# Side-chain preferences of an antibody Fv against a HicB family protein

The target was a HicB family protein, or one domain of it, with the sequence: MKSRNMMAALWEEGGGYVAACPELGVASCGRTPADALSNLKDAVDLYMENARALGFADDLEGALLARRKFASTFEVEG

Its site combined a largely hydrophobic helical face with adjoining strands and loops. The starting binder was an antibody Fv with the sequence: VH: QVQLVQSGAEVKKPGASVKVSCKAFGYIFTSDVIHWVRQAPGQGLEWVGWINPKKGLTRYAQKFQGRVTMTRDTSISTAYMELSRLRSDDTAVYYCARMNILFGFLLDSWGQGTMVTVSS VL: DIQMTQSPSSVSASVGDRVTIACQASQYILDFLNWYQQRPGKAPQLLIYAAYFLQSGVPSRFSGSGSGTDFTLTINSLQPEDFATYYCQQERGTLLTFGGGTKLEIK

The predicted pose of the binder on its target:
Amino acid sequence: MKSRNMMAALWEEGGGYVAACPELGVASCGRTPADALSNLKDAVDLYMENARALGFADDLEGALLARRKFASTFEVEG
Amino acid sequence: QVQLVQSGAEVKKPGASVKVSCKAFGYIFTSDVIHWVRQAPGQGLEWVGWINPKKGLTRYAQKFQGRVTMTRDTSISTAYMELSRLRSDDTAVYYCARMNILFGFLLDSWGQGTMVTVSS
Amino acid sequence: DIQMTQSPSSVSASVGDRVTIACQASQYILDFLNWYQQRPGKAPQLLIYAAYFLQSGVPSRFSGSGSGTDFTLTINSLQPEDFATYYCQQERGTLLTFGGGTKLEIK
């Protein structure tokens, strides 16, 4: 069994928190950042299990094998 | 942009078979799953099964196992559902729906439905 | 199999009302719960996914809440176009199931 590090982005929304995994396009919510992240982990685990059952495991290998992952913010107009 | 176009209405007698088609437009047909869902008149939605068009892998609801076959022709971006040994309670609108796997396995595009009427 | 129970099966309401529709799963499904709207004579349309998130183009008067086994769809300030049937659907696994539907009728 291999474990992999997945990226998570979190932000406050509507009195709670959203956590999103950009590699897979999966998101979850929680009352706190820790809750949102824990829910996201569970959702990603189940997403991966379902992807295998649907026959799309190979399509996810790129996201799973990416090594250098970075996060940043940038300013936009508006 | 994504569009699923289904074949026309069918009238069948009990014991016959029906094959409904679902042609996909506006996305890469082999990149996503196609689900089939039916709805008897005045009733709720009932899941029939799915097909992975890339591999031809299928899974069917237990109720339909042995009577349904889902296939596809990737050269024309078309999925098919065949239901055999039809009974009057198979009368329903049959929908195909694309499951978008890039955004959490969402049934985000549905065909217009195909009415299948089974009557003697 | 995961059974989905919707309540009420129907509700009468007026334009401007707030309506709440409940959906309960027979076992824990995380937030893998979607809501669909079906207008008469039309195919279902995805409304809310992952229990909370609005599909593109869905008005903000719609909202979803809940997790685990108990979920709610809320429609604030009903509009004439909202009179339809609503279905919840679980996708914890690849074997999908739908709730029985809630028909929202004009009073």
């Amino acid at each position: 069994m291999k474990s992999r590090n997945m990226m998570a982005a979190l932000w406050e929304e509507g009195g709670g928190y959203v956590a999103a995994c950009p590699e897979l396009g999966v998101a979850s919510c929680g009352r706190t950042p820790a809750d949102a992240l824990s829910n996201l982990k569970d959702a990603v685990d189940l997403y991966m299990e379902n992807a295998r059952a649907l026959g799309f495991a190979d399509d996810l290998e790129g996201a799973l094998l990416a090594r250098r992952k970075f996060a940043s913010t940038f300013e936009v107009e508006g | 942009q994504v569009q699923l176009v289904q074949s026309g209405a069918e009238v069948k007698k009990p014991g016959a078979s029906v094959k409904v088609s679902c042609k996909a437009f506006g996305y890469i047909f082999t990149s996503d799953v196609i689900h089939w869902v039916r709805q008897a008149p005045g009733q709720g939605l009932e899941w029939v099964g799915w097909i992975n068009p890339k591999k031809g892998l299928t899974r069917y609801a237990q109720k339909f196992q042995g009577r349904v076959t889902m296939t596809r022709d990737t050269s024309i971006s078309t999925a098919y559902m065949e239901l055999s040994r039809l009974r009057s309670d198979d009368t329903a609108v049959y929908y195909c729906a694309r499951m978008n796997i890039l955004f959490g396995f969402l049934l985000d595009s549905w065909g217009q439905g195909t009415m299948v009427t089974v009557s003697s | 199999d995961i059974q989905m129970t919707q309540s009420p099966s129907s509700v009468s309401a007026s334009v401007g009302d707030r309506v709440t529709i409940a959906c309960q799963a027979s076992q824990y499904i995380l937030d893998f719960l979607n809501w669909y709207q079906q207008r008469p004579g039309k195919a279902p349309q995805l409304l809310i996914y992952a229990a909370y998130f609005l599909q593109s183009g869905v008005p903000s008067r719609f909202s979803g809440s809940g997790s685990g086994t108990d979920f709610t769809l809320t429609i604030n300030s009903l509009q004439p176009e909202d009179f339809a049937t609503y279905y919840c659907q679980q996708e914890r696994g690849t074997l999908l199931t739908f709730g029985g539907g809630t028909k929202l009728e004009i009073k």

Binder residues carry the prefix H: (heavy chain) or L: (light chain) and are numbered sequentially along each chain, while target residues have no prefix. All structures and binding outcomes were predictions, with no experimental measurement behind them. Each mutant was built from and compared with the template, meaning the best design so far.

## The strands and the flanks of the helical face

The first mutant combined H:S31M with L:F53V. H:S31 grazed F56, whereas L:F53 covered the strand residues V18, A27, S28 and C29. The predicted affinity conferred by the pair trailed that of the template. The methionine remained peripheral and the valine made no stable contact, suggesting that it was too short to reach the strands.

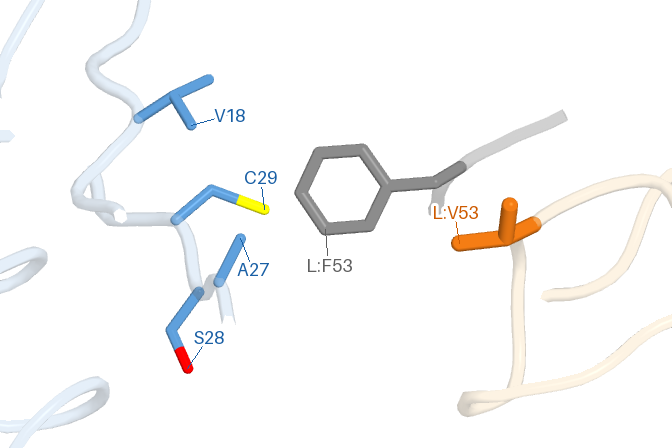
L:F53V beside V18, A27, S28 and C29, with the old side chain gray, the new one orange and target residues blue. Here and below, any dashes link polar atoms that lie close in one sampled model; a bond that most other predictions lack is treated as absent in the text.

L:F53H changed the same ring, while L:R92E replaced an arginine that lay against L46 and hydrogen-bonded to N50 through its backbone. Swapping in both left a far weaker predicted binder. No reliable complex emerged, so a penalty for adding polarity and reversing charge beside nonpolar surfaces remained conjecture.

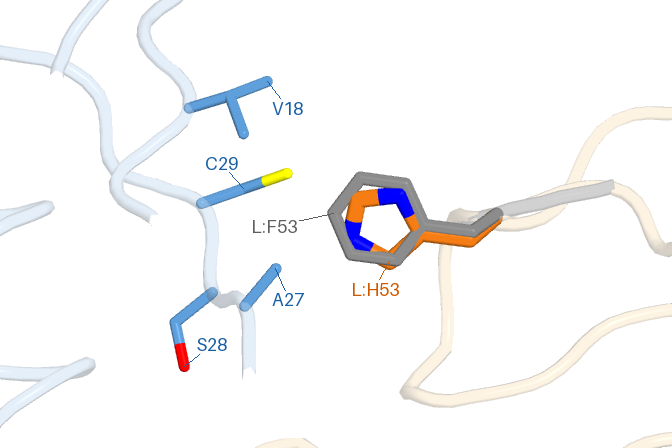
L:F53H, laid onto the template's pose, near V18, A27, S28 and C29.

H:K54Y, L:F32W and L:Y52W altered, respectively, a salt bridge to D59, packing against A43 and L46, and a contact with C29. This mutant's modelled grip was looser than before. Both tryptophans preserved the old contacts and L:W32 added Y47, but H:Y54 had no lasting partner. The extra aromatic surface may not have repaid the lost charge pair.

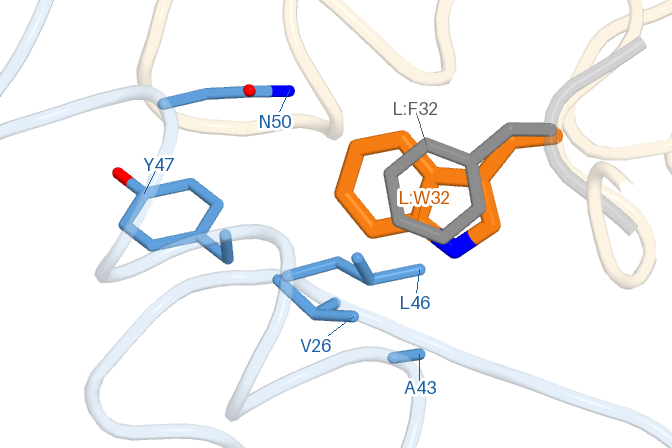
L:F32W among V26, A43, L46, Y47 and N50.

L:F53M, at the strands, accompanied L:T94D, where threonine had rested against N50 and L54. Computed affinity decreased relative to the template. The methionine did not hold the strands, and the aspartate lay against A53 and L54. Both lost packing and a carboxylate beside nonpolar side chains could have contributed.

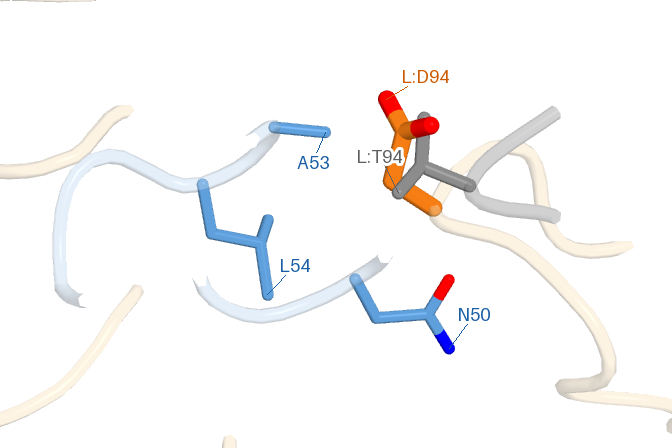
L:T94D beside N50, A53 and L54.

## The helical face and its neighbouring loops

H:G104L, H:F105V and L:L30R were introduced together. H:G104 skimmed G25 and Y47, H:F105 nestled among Y47, N50, A51 and L54, and L:L30 met D42 and L46. With these replacements, predicted affinity fell. The binding geometry was uncertain, although restricting a flexible glycine and shortening its neighbour could have disturbed the fit of CDR-H3.

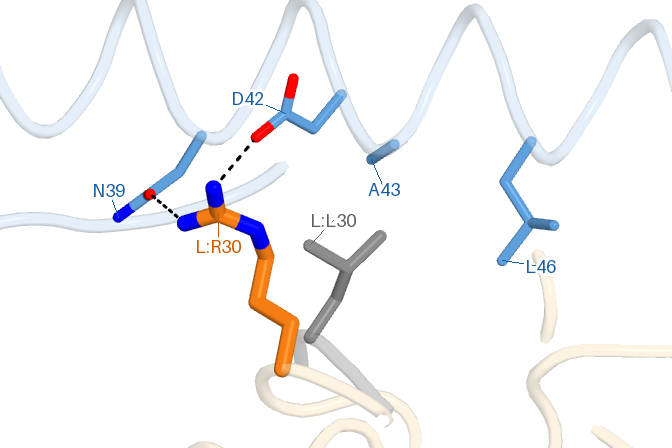
L:L30R near N39, D42, A43 and L46.

The next mutant carried L:L30I, L:D31N and L:Y52F. The leucine contacted D42 and L46, the aspartate hydrogen-bonded to S28, and the tyrosine touched C29. Binding was predicted to be essentially unchanged, and the template was retained. Isoleucine kept both helix contacts and asparagine bonded to the A27 backbone, but L:F52 found no stable partner and L:F53 lost S28 and C29. This edge apparently tolerated some rearrangement.

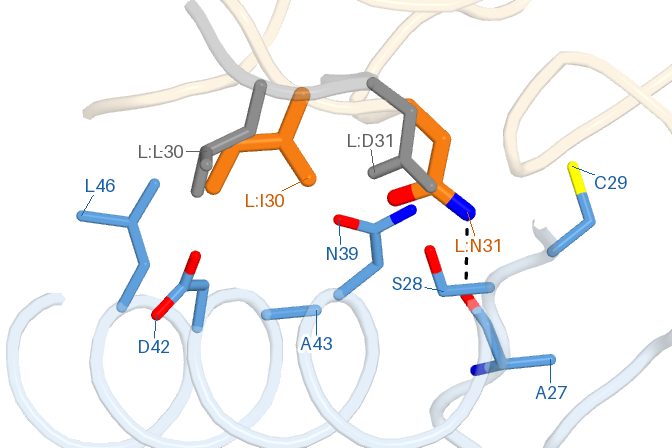
L:L30I and L:D31N with A27, S28, C29, D42 and L46.

L:L30I, facing D42 and L46, was then paired with H:N52D. H:N52 had hydrogen-bonded to the L54 backbone and leaned against F56. The affinity expected from this pair trailed the template's by a wide margin, and the complex could not be placed with confidence. The earlier tolerance of L:L30I cast suspicion on the aspartate, which, unlike asparagine, cannot ordinarily donate a side-chain hydrogen bond to a backbone carbonyl.

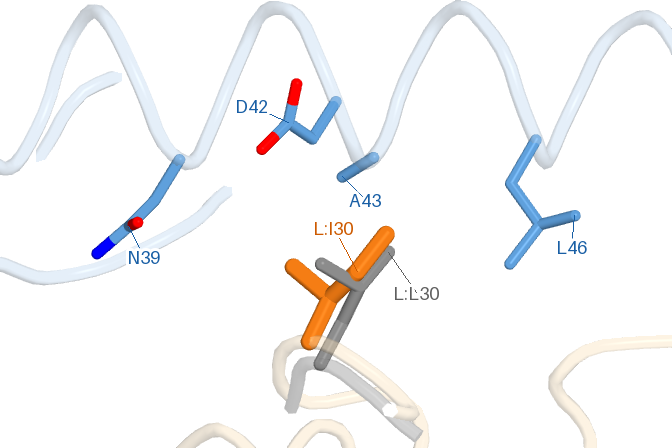
L:L30I near N39, D42, A43 and L46.

H:F105M replaced the ring lying among Y47, N50, A51 and L54, and L:G93S replaced a glycine that brushed N50. Swapping them in gave a stronger predicted binder, which became the template. Methionine kept the ring's partners, serine stayed marginal, and H:G104 gained a main-chain hydrogen bond with the L24 backbone. A flexible hydrophobic side chain may have let CDR-H3 settle, though neither replacement was tested alone.

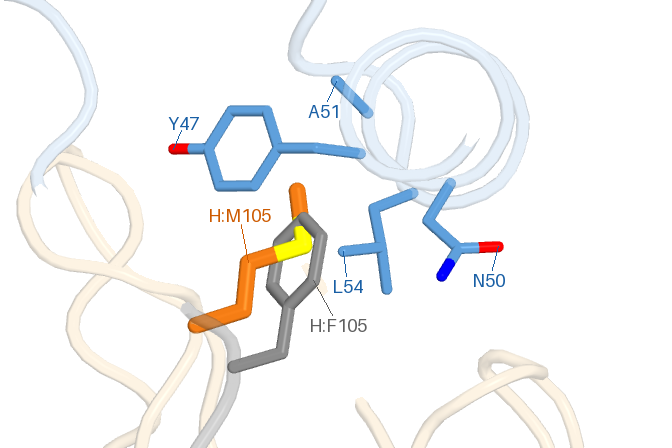
H:F105M among Y47, N50, A51 and L54.

H:L102R and L:D31Q changed residues making only glancing contacts, the leucine with E23, L24, G25, Y47 and L60, and the aspartate by now with S28 and C29. The modelled grip was about as tight as before, so neither was kept. Arginine lay against L60, while glutamine hydrogen-bonded to S28 and the C29 backbone. These bonds perhaps only replaced ones otherwise made with water.

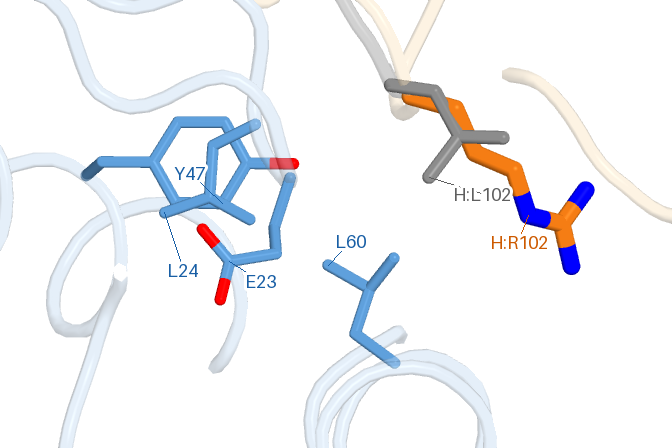
H:L102R with E23, L24, Y47 and L60.

## CDR-L2 and the surroundings of Y47 and N50

H:T30I, at the fringe of F56, was combined with L:Y52F and L:F53L. L:Y52 had touched C29, and L:F53 had spanned V18, A27, S28 and C29. With all three introduced, predicted affinity rose, and this mutant became the template. L:F52 took over V18, A27 and S28, while L:L53 retained A27. In CDR-H3, H:L102 reached A63, H:F103 met G25, and the H:G104 backbone bonded to Y47. The neighbouring ring plausibly supplied the strand coverage missing when L:F53 became valine or methionine.

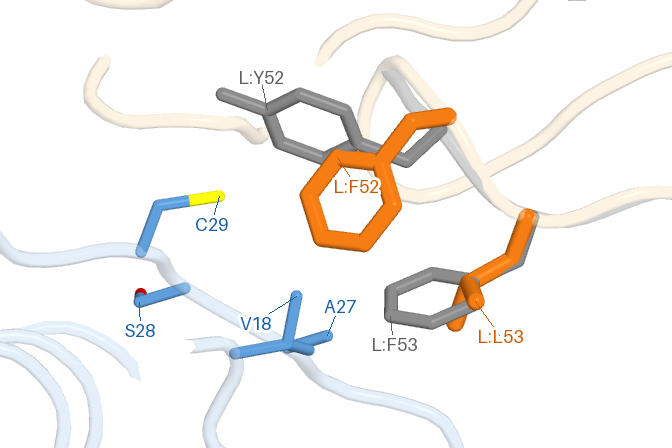
L:F53L and L:Y52F at V18, A27, S28 and C29, with the old binder laid onto the new pose.

H:D32W replaced a residue that skirted F56, and L:R92W replaced the arginine engaging L46 and N50. Computed binding was greatly weakened relative to the template. Both tryptophans kept those contacts, and CDR-L1 gained packing. However, the H:G104 and H:M105 backbones lost their hydrogen bonds to Y47, and H:L102 left A63, suggesting that the added bulk displaced CDR-H3.

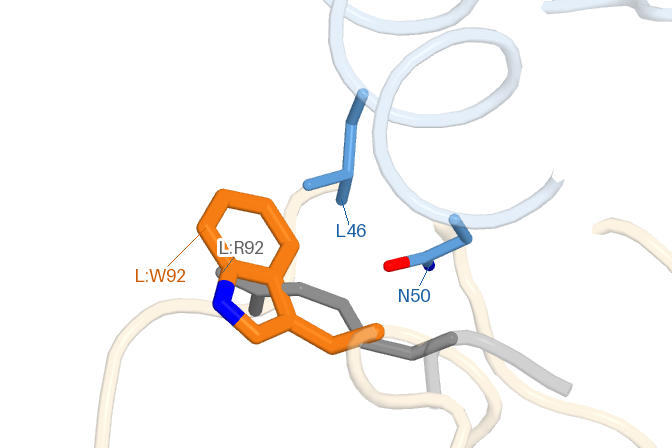
L:R92W beside L46 and N50.

H:W50M, H:N100V and L:R92Y followed. H:W50 covered A53 and L54, H:N100 lightly touched Y47, and L:R92 engaged L46 and N50. The predicted affinity they conferred lay far below the template's. Tyrosine preserved the arginine's contacts, but methionine held only L54 and valine had no stable partner. Although H:L57 reached L54, H:K55 lost its bond to G55, and the same backbone bonds to Y47 disappeared. That recurrence suggested a sensitive hydrogen-bond network, without identifying which replacement upset it.

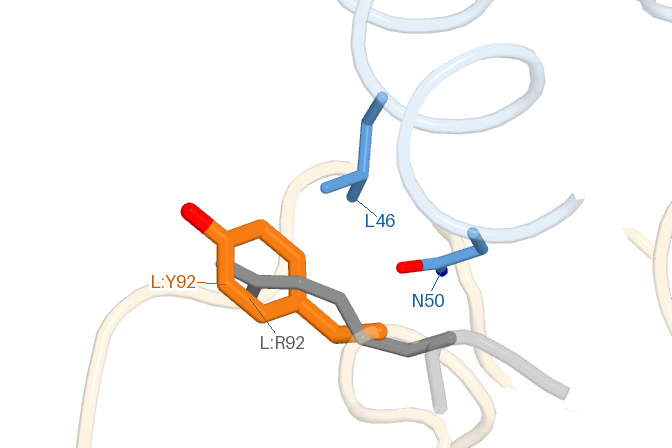
L:R92Y beside L46 and N50.

H:L102R returned alongside L:E91N. In this template the leucine rested against L60 and A63, and the glutamate's backbone bonded to N50. Swapping in the pair made a stronger predicted binder and a new template. Both new residues touched the target only lightly, and H:K54 gained contact with F56, so the contacts explained little. A more positive binder may have suited a site containing E23, D42 and D59, although a similar charge shift had brought no gain when H:L102R accompanied L:D31Q.

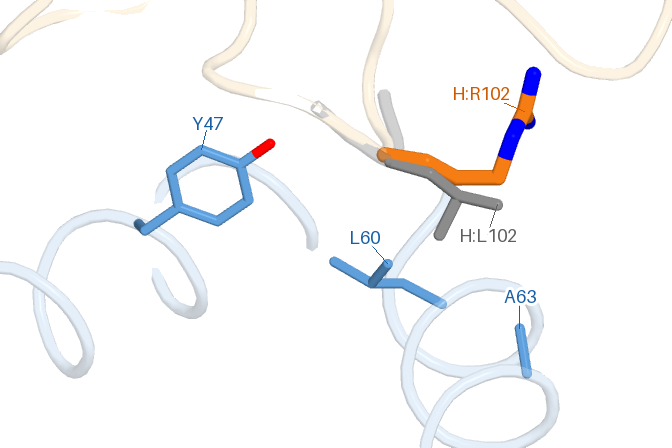
H:L102R with Y47, L60 and A63.

H:I101Y was paired with the framework replacement L:Y49A. H:I101 contacted F56 and bonded to Y47 through its backbone, while L:Y49 grazed G25. The mutant's modelled grip was far looser than before. H:Y101 kept both interactions and added packing against Y47, and contacts appeared elsewhere with L54, S28 and C29. Yet H:K54 lost F56, H:F103 lost G25, and H:G104 lost its bond to L24. Crowding by the new ring or loss of framework support may have shifted CDR-H3.

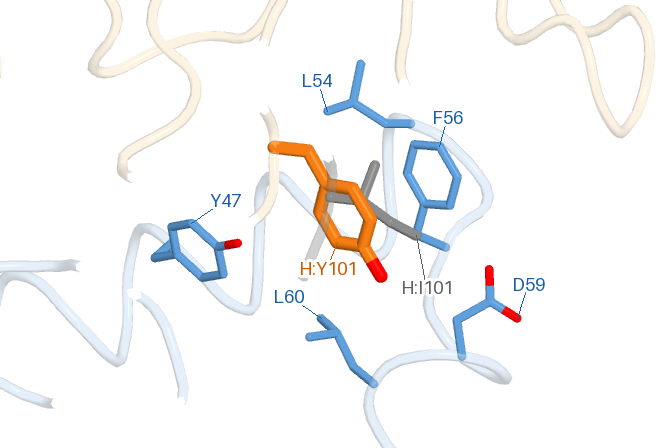
H:I101Y among Y47, L54, F56, D59 and L60.

H:D32E lengthened a side chain at the margin of F56, and L:F52L replaced the ring then covering V18 and A27. Predicted affinity roughly matched that of the template, which was retained. Glutamate stayed marginal and leucine held only V18, but L:A50 reached A27, possibly compensating.

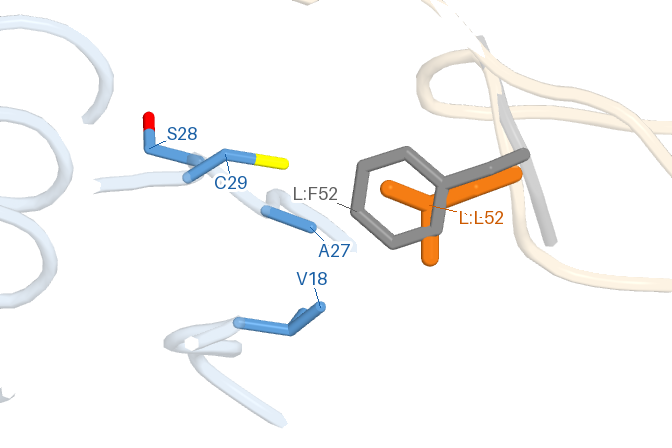
L:F52L near V18, A27, S28 and C29.

## The interface as a whole

The best design carried H:T30I, H:L102R, H:F105M, L:Y52F, L:F53L, L:E91N and L:G93S. Its interface was modelled with confidence, and its predicted binding far surpassed that of the starting Fv.

Its sequence was: VH: QVQLVQSGAEVKKPGASVKVSCKAFGYIFISDVIHWVRQAPGQGLEWVGWINPKKGLTRYAQKFQGRVTMTRDTSISTAYMELSRLRSDDTAVYYCARMNIRFGMLLDSWGQGTMVTVSS VL: DIQMTQSPSSVSASVGDRVTIACQASQYILDFLNWYQQRPGKAPQLLIYAAFLLQSGVPSRFSGSGSGTDFTLTINSLQPEDFATYYCQQNRSTLLTFGGGTKLEIK

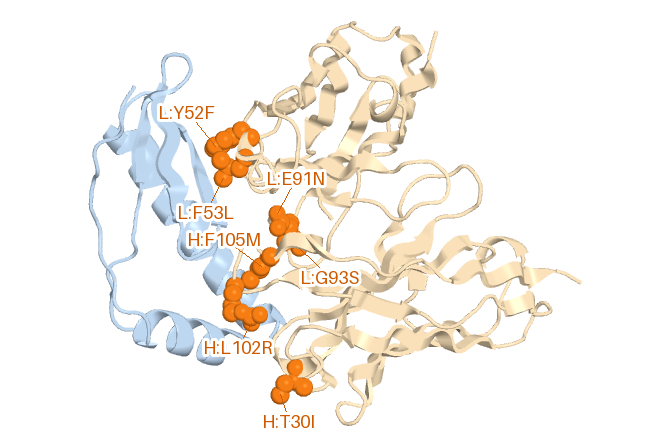
The final complex, with the target pale blue, the binder pale orange and side chains differing from the start as orange spheres.

The predictions favored a CDR-H3 whose backbone bonded to Y47 through H:I101, H:G104 and H:M105, and to L24 through H:G104, with a long, flexible hydrophobic side chain at H:M105. Around L54 and F56, the best design retained nonpolar packing from H:V33 and H:W50, an amide at H:N52 and an uncharged L:T94, while H:K55 bonded to G55 and the positive H:K54 paired with D59. L46 was met by an aliphatic L:L30, an aromatic L:F32 and L:R92. The strands accepted several arrangements of hydrophobic cover from CDR-L2, including phenylalanine or leucine at L:52.

The predictions disfavored mutants that uncovered the strands, placed acids at H:52 or L:94, removed the D59 salt bridge, replaced L:R92, or enlarged H:I101 or H:G104, although each change was tested only in combination. Overall, they favored preserving the CDR-H3 backbone bonds to Y47 and L24 over adding contacts with larger aromatic side chains.